Mutations at the interface between an antibody Fv and a bacterial Trm112 family protein

The target was a bacterial Trm112 family protein: MALQPWFAQLLVCPESKKPLIYFRDENFLFCPDSKLKYRIEDDIPVLLVDEAERLSDERVAELLAAAREQGLVS

The starting antibody Fv was: VH: EVQLQQSGAELVRAGSSVKMSCKASGYTFTDYLINWVKQRPGQGLEWIGYIFPLQDVAKYNEKFKGKTTLTVDKSSSTAYMQLRSLTSEDSAVYFCARLDIRDGTAAFAYWGQGTTLTVSS VL: DISMTQGTSSLSARLGDRVTISCRASQDISNYLNWYQQKPDGTVSLLIYYANRLRSGVPSRFSGSGSGTDYSLTISTLEQEDIATYFCQQTNTPPFTFGGGTKLEIK

Computed backbone of the complex, before any changes:
Amino acid sequence: MALQPWFAQLLVCPESKKPLIYFRDENFLFCPDSKLKYRIEDDIPVLLVDEAERLSDERVAELLAAAREQGLVS
Amino acid sequence: EVQLQQSGAELVRAGSSVKMSCKASGYTFTDYLINWVKQRPGQGLEWIGYIFPLQDVAKYNEKFKGKTTLTVDKSSSTAYMQLRSLTSEDSAVYFCARLDIRDGTAAFAYWGQGTTLTVSS
Amino acid sequence: DISMTQGTSSLSARLGDRVTISCRASQDISNYLNWYQQKPDGTVSLLIYYANRLRSGVPSRFSGSGSGTDYSLTISTLEQEDIATYFCQQTNTPPFTFGGGTKLEIK
């Protein structure tokens, strides 16, 4: 199942310490500042920098645009 | 097995502070939120707030902001609740409970035995 | 805040009776509705979560139903050990609020 909004909203990036953006349909967490994507396993966020996917600047821009279109950022 | 063991009963004077504990065992402490719940004698349950030990982030019921501070000690797998400026209204049993979010669960699956607080004038 | 209202604060019933306890939320809680049992010694335990899912180890005579704002806990055949106070709780949105409780007594 997807994370509840209240739970997703409390999660911060362990590297940047800034709030994570939750993509509900794709079921992952994104930090634009650190350029990291964190997976979710069995409804538990895997908030480990060593296991995160490092993203290109282009991918970060794509995810930020998607987040704006989905209303996940103001 | 999962257990939440709470500290013993407290008798304290009005105006003072108290700090009670909730020691967790049988699971990975940082994976789950610890919630605190108040129950006055013969009354229902009030949610005080939760703390997420992984990120040391707490959220409070507005009714308890200013009254309550939630903290954790990851090394001892212990959650703490401090109540300040005690009055007779704070006399109650206080529970800690683990919030389970796995598999679509969002429920307090494990409860401590409760800590009775009596505030004397 | 989402308020939770239980239909009665106390019920008396006989052993073997079918008992239903109601709970109403002030707004849709999307089945994030839990039922807890508090025994007379103060011990609290989870019975039902997500409206109708029975927690492992809880007797099958307990069941939950409902959706949206209206939910129920049913005990199909009341037993002596079911003397307790029953609380509903929503976990859709903090603050996680409880119903006022329904104290169940055997007459």

The site comprised the target's helical Trp6, Phe7 and Leu10, with loop residues Met1 to Gln4, Leu11, Val12, Pro14, Asp42 to Pro45 and Leu47. Antibody residues are marked heavy or light and numbered sequentially along each chain; unmarked residues belong to the target. All structures were predicted, and all outcomes were computed from their interfaces rather than measured. Each design was made from, and compared with, the best so far, called the baseline.

The first design combined heavy R102K and G104R in CDR-H3. Heavy Arg102 had only grazed Asp43 and Ile44, and heavy Gly104 had grazed Met1 and Asp43. The modelled interface improved, and both mutations entered the baseline. The lysine formed a salt bridge with Asp42, while the new arginine lay against Met1. Added positive charge plausibly suited the acidic loop, although the two contributions were not separated.

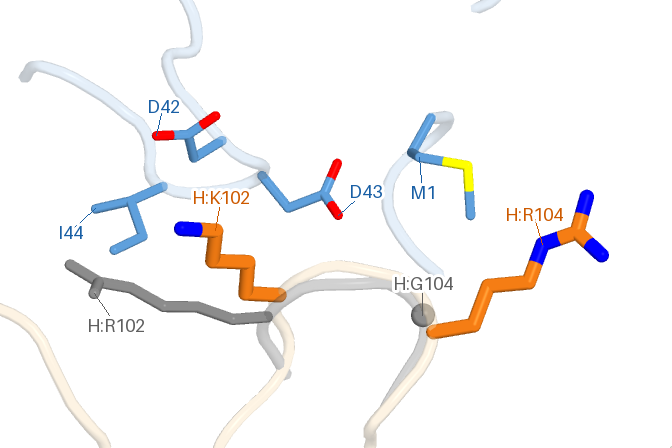
Heavy R102K and G104R near Met1, Asp42, Asp43 and Ile44, with old side chains gray, new ones orange and target residues blue. Dashes in these pictures mark polar contacts in a single prediction; only those that persist from model to model count as bonds in the text.

Heavy Y50A shortened a CDR-H2 side chain that had rested against Trp6 and Leu10. This improved the modelled interface and was kept. The alanine made no lasting contact, but heavy Phe52 moved from Leu10 to Phe7, heavy Val57 reached Leu10, and heavy Gln55 exchanged Leu11 for Leu47. Removing the ring may have let its neighbours settle against the hydrophobic surface.

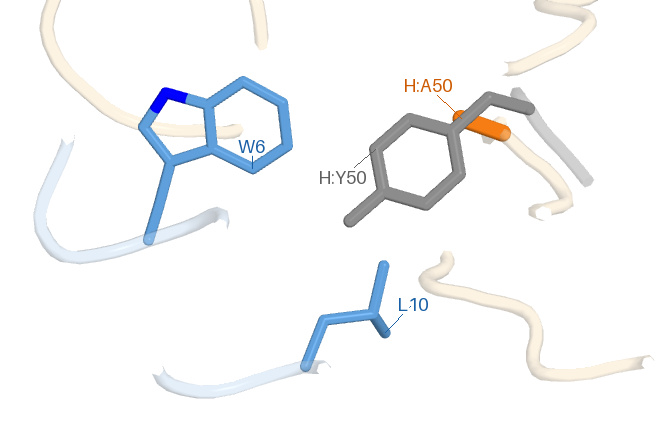
Heavy Y50A with Trp6 and Leu10.

Heavy F52Y and L99N were made together, replacing a ring that touched Phe7 and Leu11 and a CDR-H3 leucine that touched Trp6. The modelled interface deteriorated sharply, and the pair was dropped. No reliable binding arrangement was predicted. Both mutations added polarity at hydrophobic contacts, but this design alone could not show which mattered.

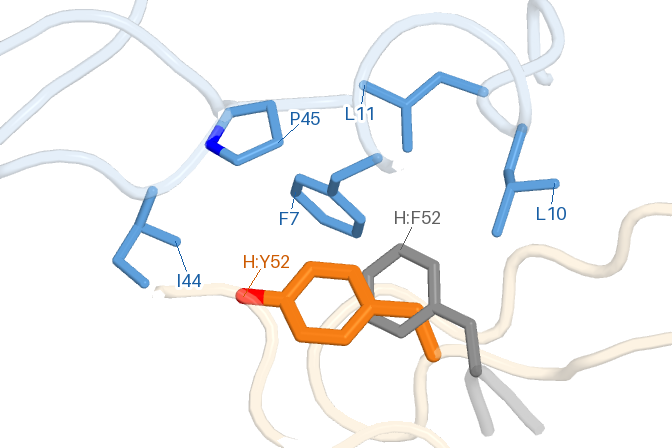
Heavy F52Y with Phe7, Leu10, Leu11, Ile44 and Pro45.

Heavy L99I and light F96Y, the latter in CDR-L3, altered residues that both lay against Trp6. A large deterioration followed, leaving the baseline in place. The antibody could not be positioned with confidence. Earlier branching or an added hydroxyl may have been hard to accommodate around the indole ring.

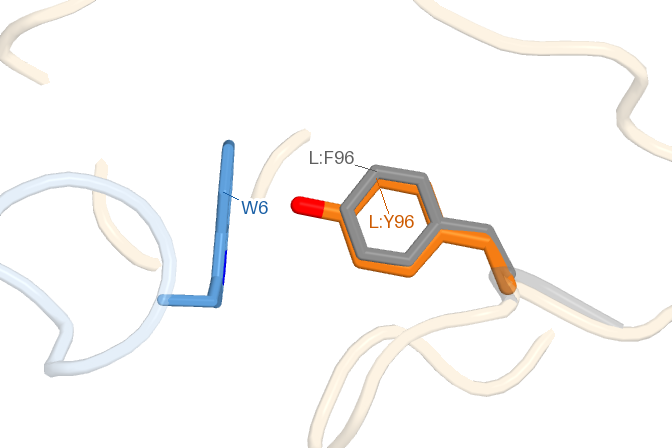
Light F96Y with Trp6, overlaid on the baseline pose.

Heavy D31N removed a charge from a CDR-H1 residue that brushed Ile44. The modelled interface was essentially unchanged, and the aspartate stayed. Asparagine made fuller contact with Ile44, but the charge at this position appeared to matter little.

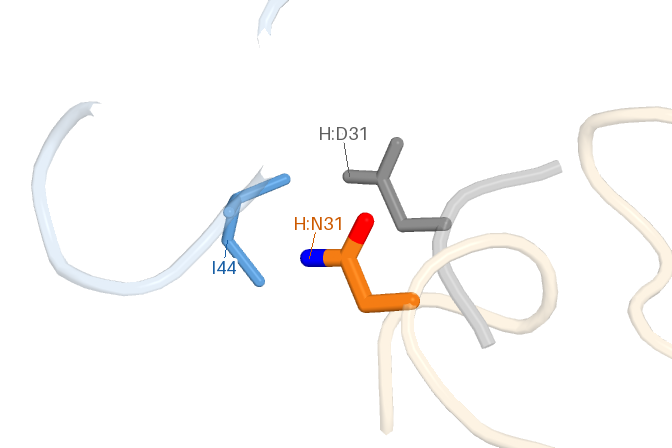
Heavy D31N with Ile44.

Heavy I101F and R104G replaced an isoleucine touching Phe7 and restored glycine where arginine had touched Met1. The modelled interface improved, making this the baseline. The phenylalanine spanned Gln4 and Phe7, the glycine only skirted the target, and heavy Lys59 reached Trp6, while a few other contacts lapsed. A broader ring or a freer backbone could each have helped; the arginine was evidently dispensable in this setting.

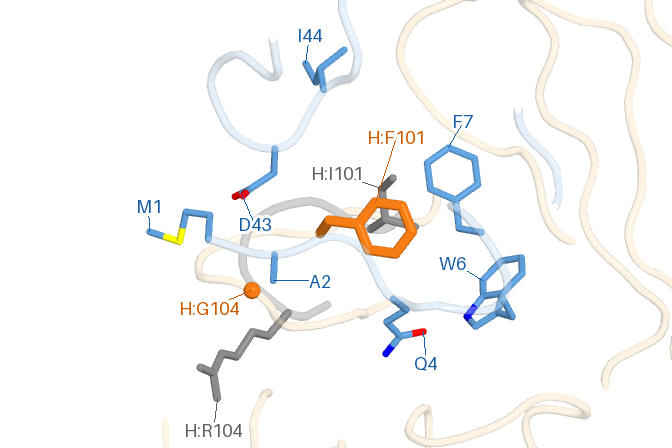
Heavy I101F and R104G with Met1, Ala2, Gln4, Trp6, Phe7, Asp43 and Ile44.

Heavy D103L replaced an aspartate whose backbone hydrogen-bonded to Asp43. The result was a marked deterioration, and the mutation was discarded. Leucine held no persistent contact, and heavy Lys59 left Trp6. Although removing an acid near another acid might seem favorable, the aspartate may have supported the loop shape that presented its backbone.

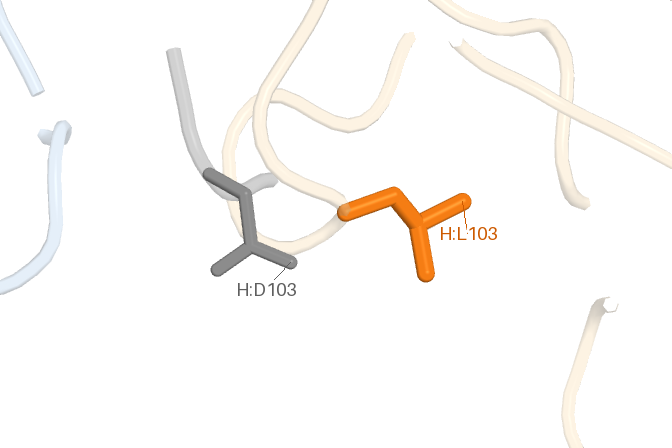
Heavy D103L, with the earlier antibody overlaid on the new pose and no target residue near enough to draw.

Heavy L33M changed a CDR-H1 leucine in contact with Trp6 and Phe7. The modelled interface deteriorated greatly, so leucine remained. Methionine touched Phe7 and Leu10 but not Trp6, which also lost heavy Lys59. The longer, unbranched chain probably fitted less well against the two aromatic rings.

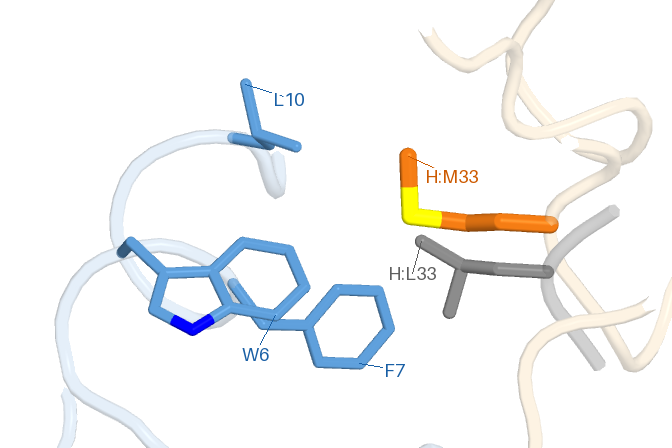
Heavy L33M with Trp6, Phe7 and Leu10.

Heavy D100L replaced a CDR-H3 aspartate that had no regular contact with the target. An improvement resulted and was carried forward. Leucine did not engage the target either, but heavy Lys102 gained a salt bridge to Asp42, heavy Ala50 met Trp6, and heavy Val57 met Leu10. Meanwhile heavy Leu99 left Trp6 and heavy Phe101 left Phe7. The effect was presumably indirect, through loop shape or reduced negative charge near the target's acids.

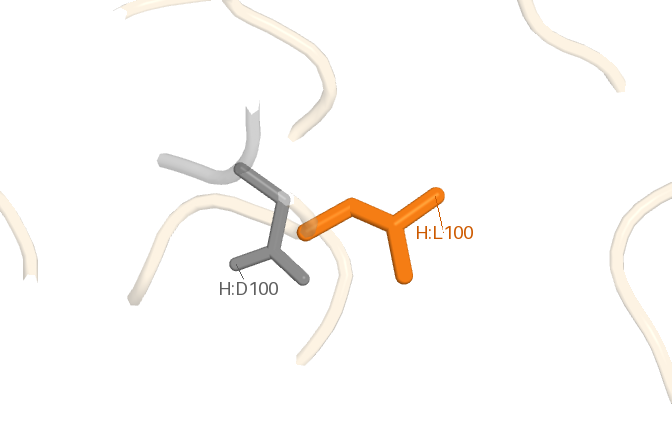
Heavy D100L, with the earlier antibody overlaid on the new pose and no target residue within drawing range.

Heavy F52Y was then made alone, at the ring touching Phe7 and Leu11. The modelled interface improved, and tyrosine joined the baseline. It kept the same partners, so the contacts did not explain the gain. The result cast suspicion on heavy L99N in the earlier pair, although the baseline had since changed.

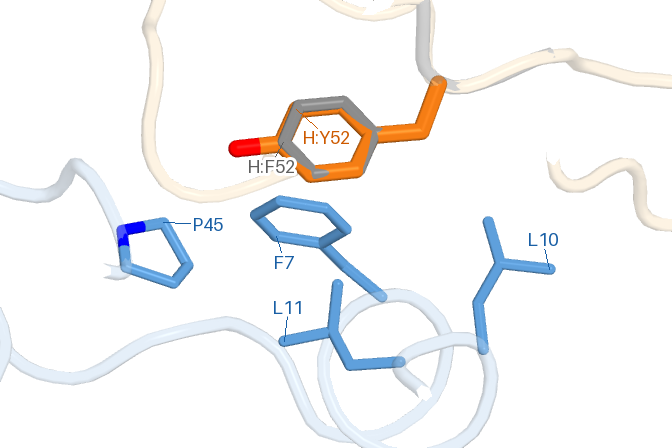
Heavy F52Y with Phe7, Leu10, Leu11 and Pro45.

Heavy L33F and N35D changed the leucine against Trp6 and Phe7 and an asparagine at the fringe of Trp6. The modelled interface deteriorated substantially, and neither was kept. The pose shifted: phenylalanine touched Phe7 and Leu10, the aspartate had no stable partner, and heavy Ala50 and Tyr52 lost Trp6 and Phe7, respectively. Extra bulk, a charge near the indole, or both could have been responsible.

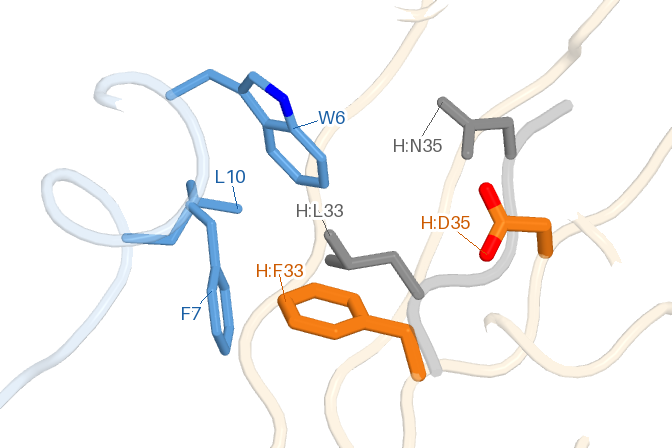
Heavy L33F and N35D with Trp6, Phe7 and Leu10.

Heavy L33Y and light F96L enlarged the residue against Trp6 and Phe7 while shrinking another against Trp6. Deterioration was severe, and the baseline stood. The prediction yielded no dependable pose. Either mutation might have spoiled the fit around Trp6, although every design replacing heavy Leu33 had now fared poorly.

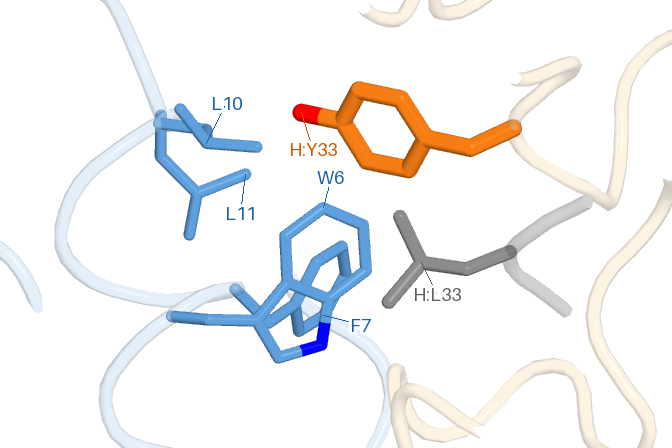
Heavy L33Y with Trp6, Phe7, Leu10 and Leu11.

Heavy K102V replaced the lysine that formed a salt bridge with Asp42, hydrogen-bonded to its backbone and lay against Ile44. The modelled interface deteriorated steeply, so lysine was retained. Valine made no sustained contact, and neighbouring heavy Asp103 lost its hold on Leu3 and Gln4. The lysine's reach and charge probably anchored this stretch of CDR-H3.

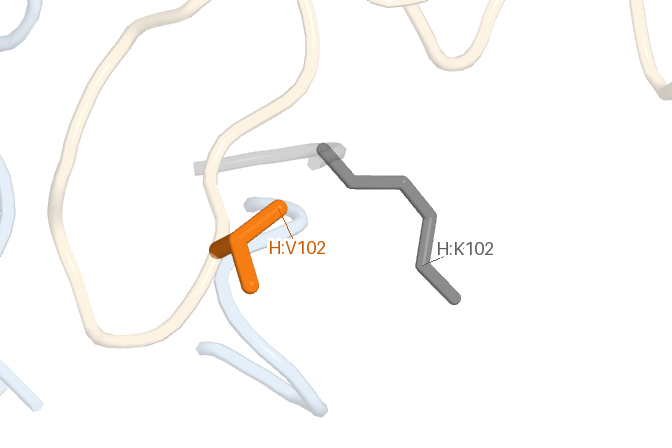
Heavy K102V, with the earlier antibody overlaid on the new pose and no target residue close enough to show.

Heavy D103T altered an aspartate that by now touched Leu3 and the like-charged Asp43, and shared a backbone hydrogen bond with Gln4. The modelled interface deteriorated considerably, and the design was set aside. Threonine touched Leu3, Phe7 and Asp43 and bonded to the Asp43 backbone, but the Gln4 bond and the heavy Lys102 salt bridge disappeared. As with leucine, disturbed loop geometry may have outweighed any relief of repulsion.

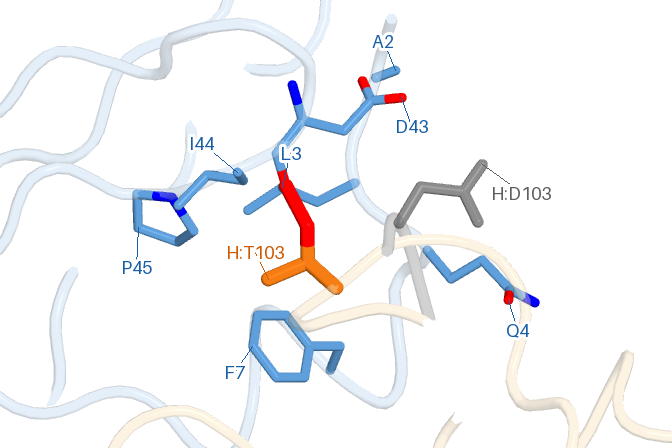
Heavy D103T with Leu3, Gln4, Phe7, Asp43 and Ile44.

Heavy D103P and A106R changed that same aspartate, with its Leu3, Gln4 and Asp43 contacts, and a CDR-H3 alanine that skimmed Trp6. A large deterioration ruled out the pair. No trustworthy placement emerged. Proline restricts the backbone and lacks an amide hydrogen, while arginine could have crowded Trp6; either was a plausible cause.

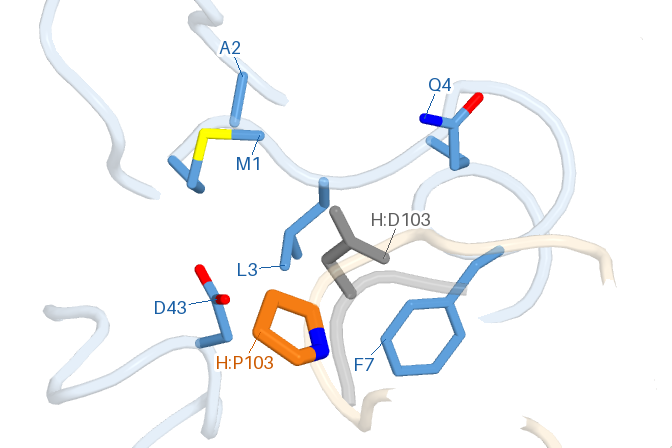
Heavy D103P with Leu3, Gln4, Phe7 and Asp43, overlaid on the baseline pose.

Heavy Q55V replaced a CDR-H2 glutamine that touched Val12 and Leu47 and hydrogen-bonded to the Val12 backbone. The modelled interface deteriorated strongly, and glutamine stayed. Valine kept only the Val12 contact, and the heavy Lys102 salt bridge was lost. Even among hydrophobic residues, the target's backbone apparently favored a polar partner.

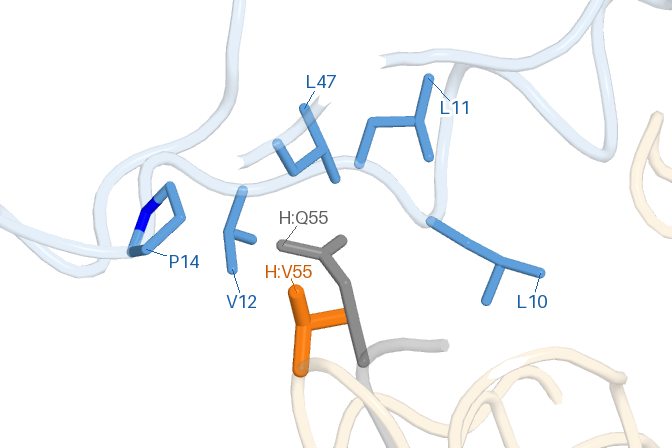
Heavy Q55V with Leu10, Leu11, Val12, Pro14 and Leu47.

Heavy G104S added a side chain to the glycine whose backbone now hydrogen-bonded to Trp6. The modelled interface deteriorated markedly, and serine was not adopted. It touched Gln4 and redirected its backbone bond there, while heavy Ala50 lost Trp6 and the Asp42 salt bridge broke. Arginine had been accommodated earlier, so the preference for glycine probably depended on the loop arrangement reached since then.

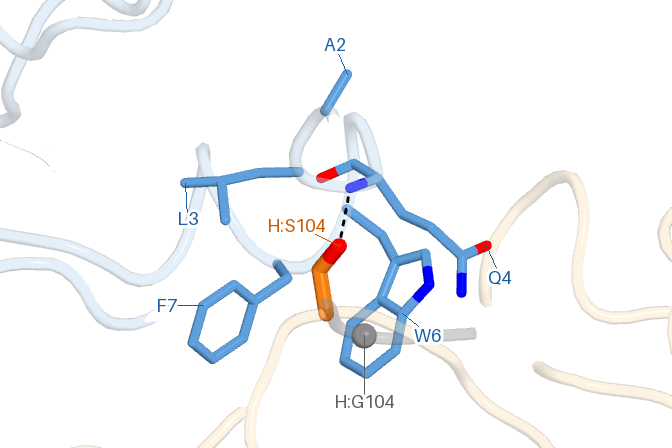
Heavy G104S with Ala2, Leu3, Gln4, Trp6 and Phe7.

The best design overall was the baseline established by heavy F52Y alone. It carried heavy Y50A, F52Y, D100L, I101F and R102K, and its confidently modelled interface was greatly improved over the start.

Its sequence was: VH: EVQLQQSGAELVRAGSSVKMSCKASGYTFTDYLINWVKQRPGQGLEWIGAIYPLQDVAKYNEKFKGKTTLTVDKSSSTAYMQLRSLTSEDSAVYFCARLLFKDGTAAFAYWGQGTTLTVSS VL: DISMTQGTSSLSARLGDRVTISCRASQDISNYLNWYQQKPDGTVSLLIYYANRLRSGVPSRFSGSGSGTDYSLTISTLEQEDIATYFCQQTNTPPFTFGGGTKLEIK

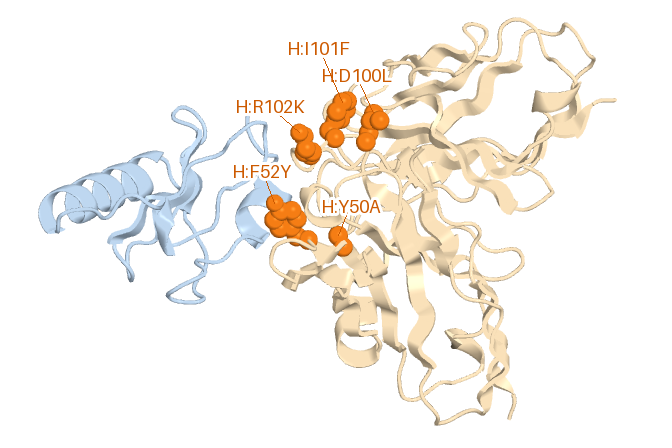
The final complex, with the target pale blue, the antibody pale orange and side chains differing from the start as orange spheres.

The predictions favored a closely fitted, largely nonpolar surface around the target's Trp6, Phe7, Leu10 and Leu11. This meant leucine at heavy 33, a small residue at heavy 50 and tyrosine at heavy 52, supported by heavy Val57 and Lys59 and light Pro94 and Phe96. Polar anchors completed the fit: glutamine at heavy 55 for the Val12 backbone, lysine at heavy 102 for Asp42, and heavy Asp103 and Gly104 for backbone bonds to Gln4 and Trp6. Behind these contacts, leucine was preferred to aspartate at heavy 100, and phenylalanine at heavy 101 belonged to a favorable pair.

The predictions disfavored longer or bulkier residues at heavy 33, valine in place of the heavy 55 or 102 anchors, and substitutions at heavy 103 and 104 in the final loop, even those removing an apparent charge repulsion. Mutations at heavy 99 and light 96, beside Trp6, also called for caution, although they were tested only in pairs.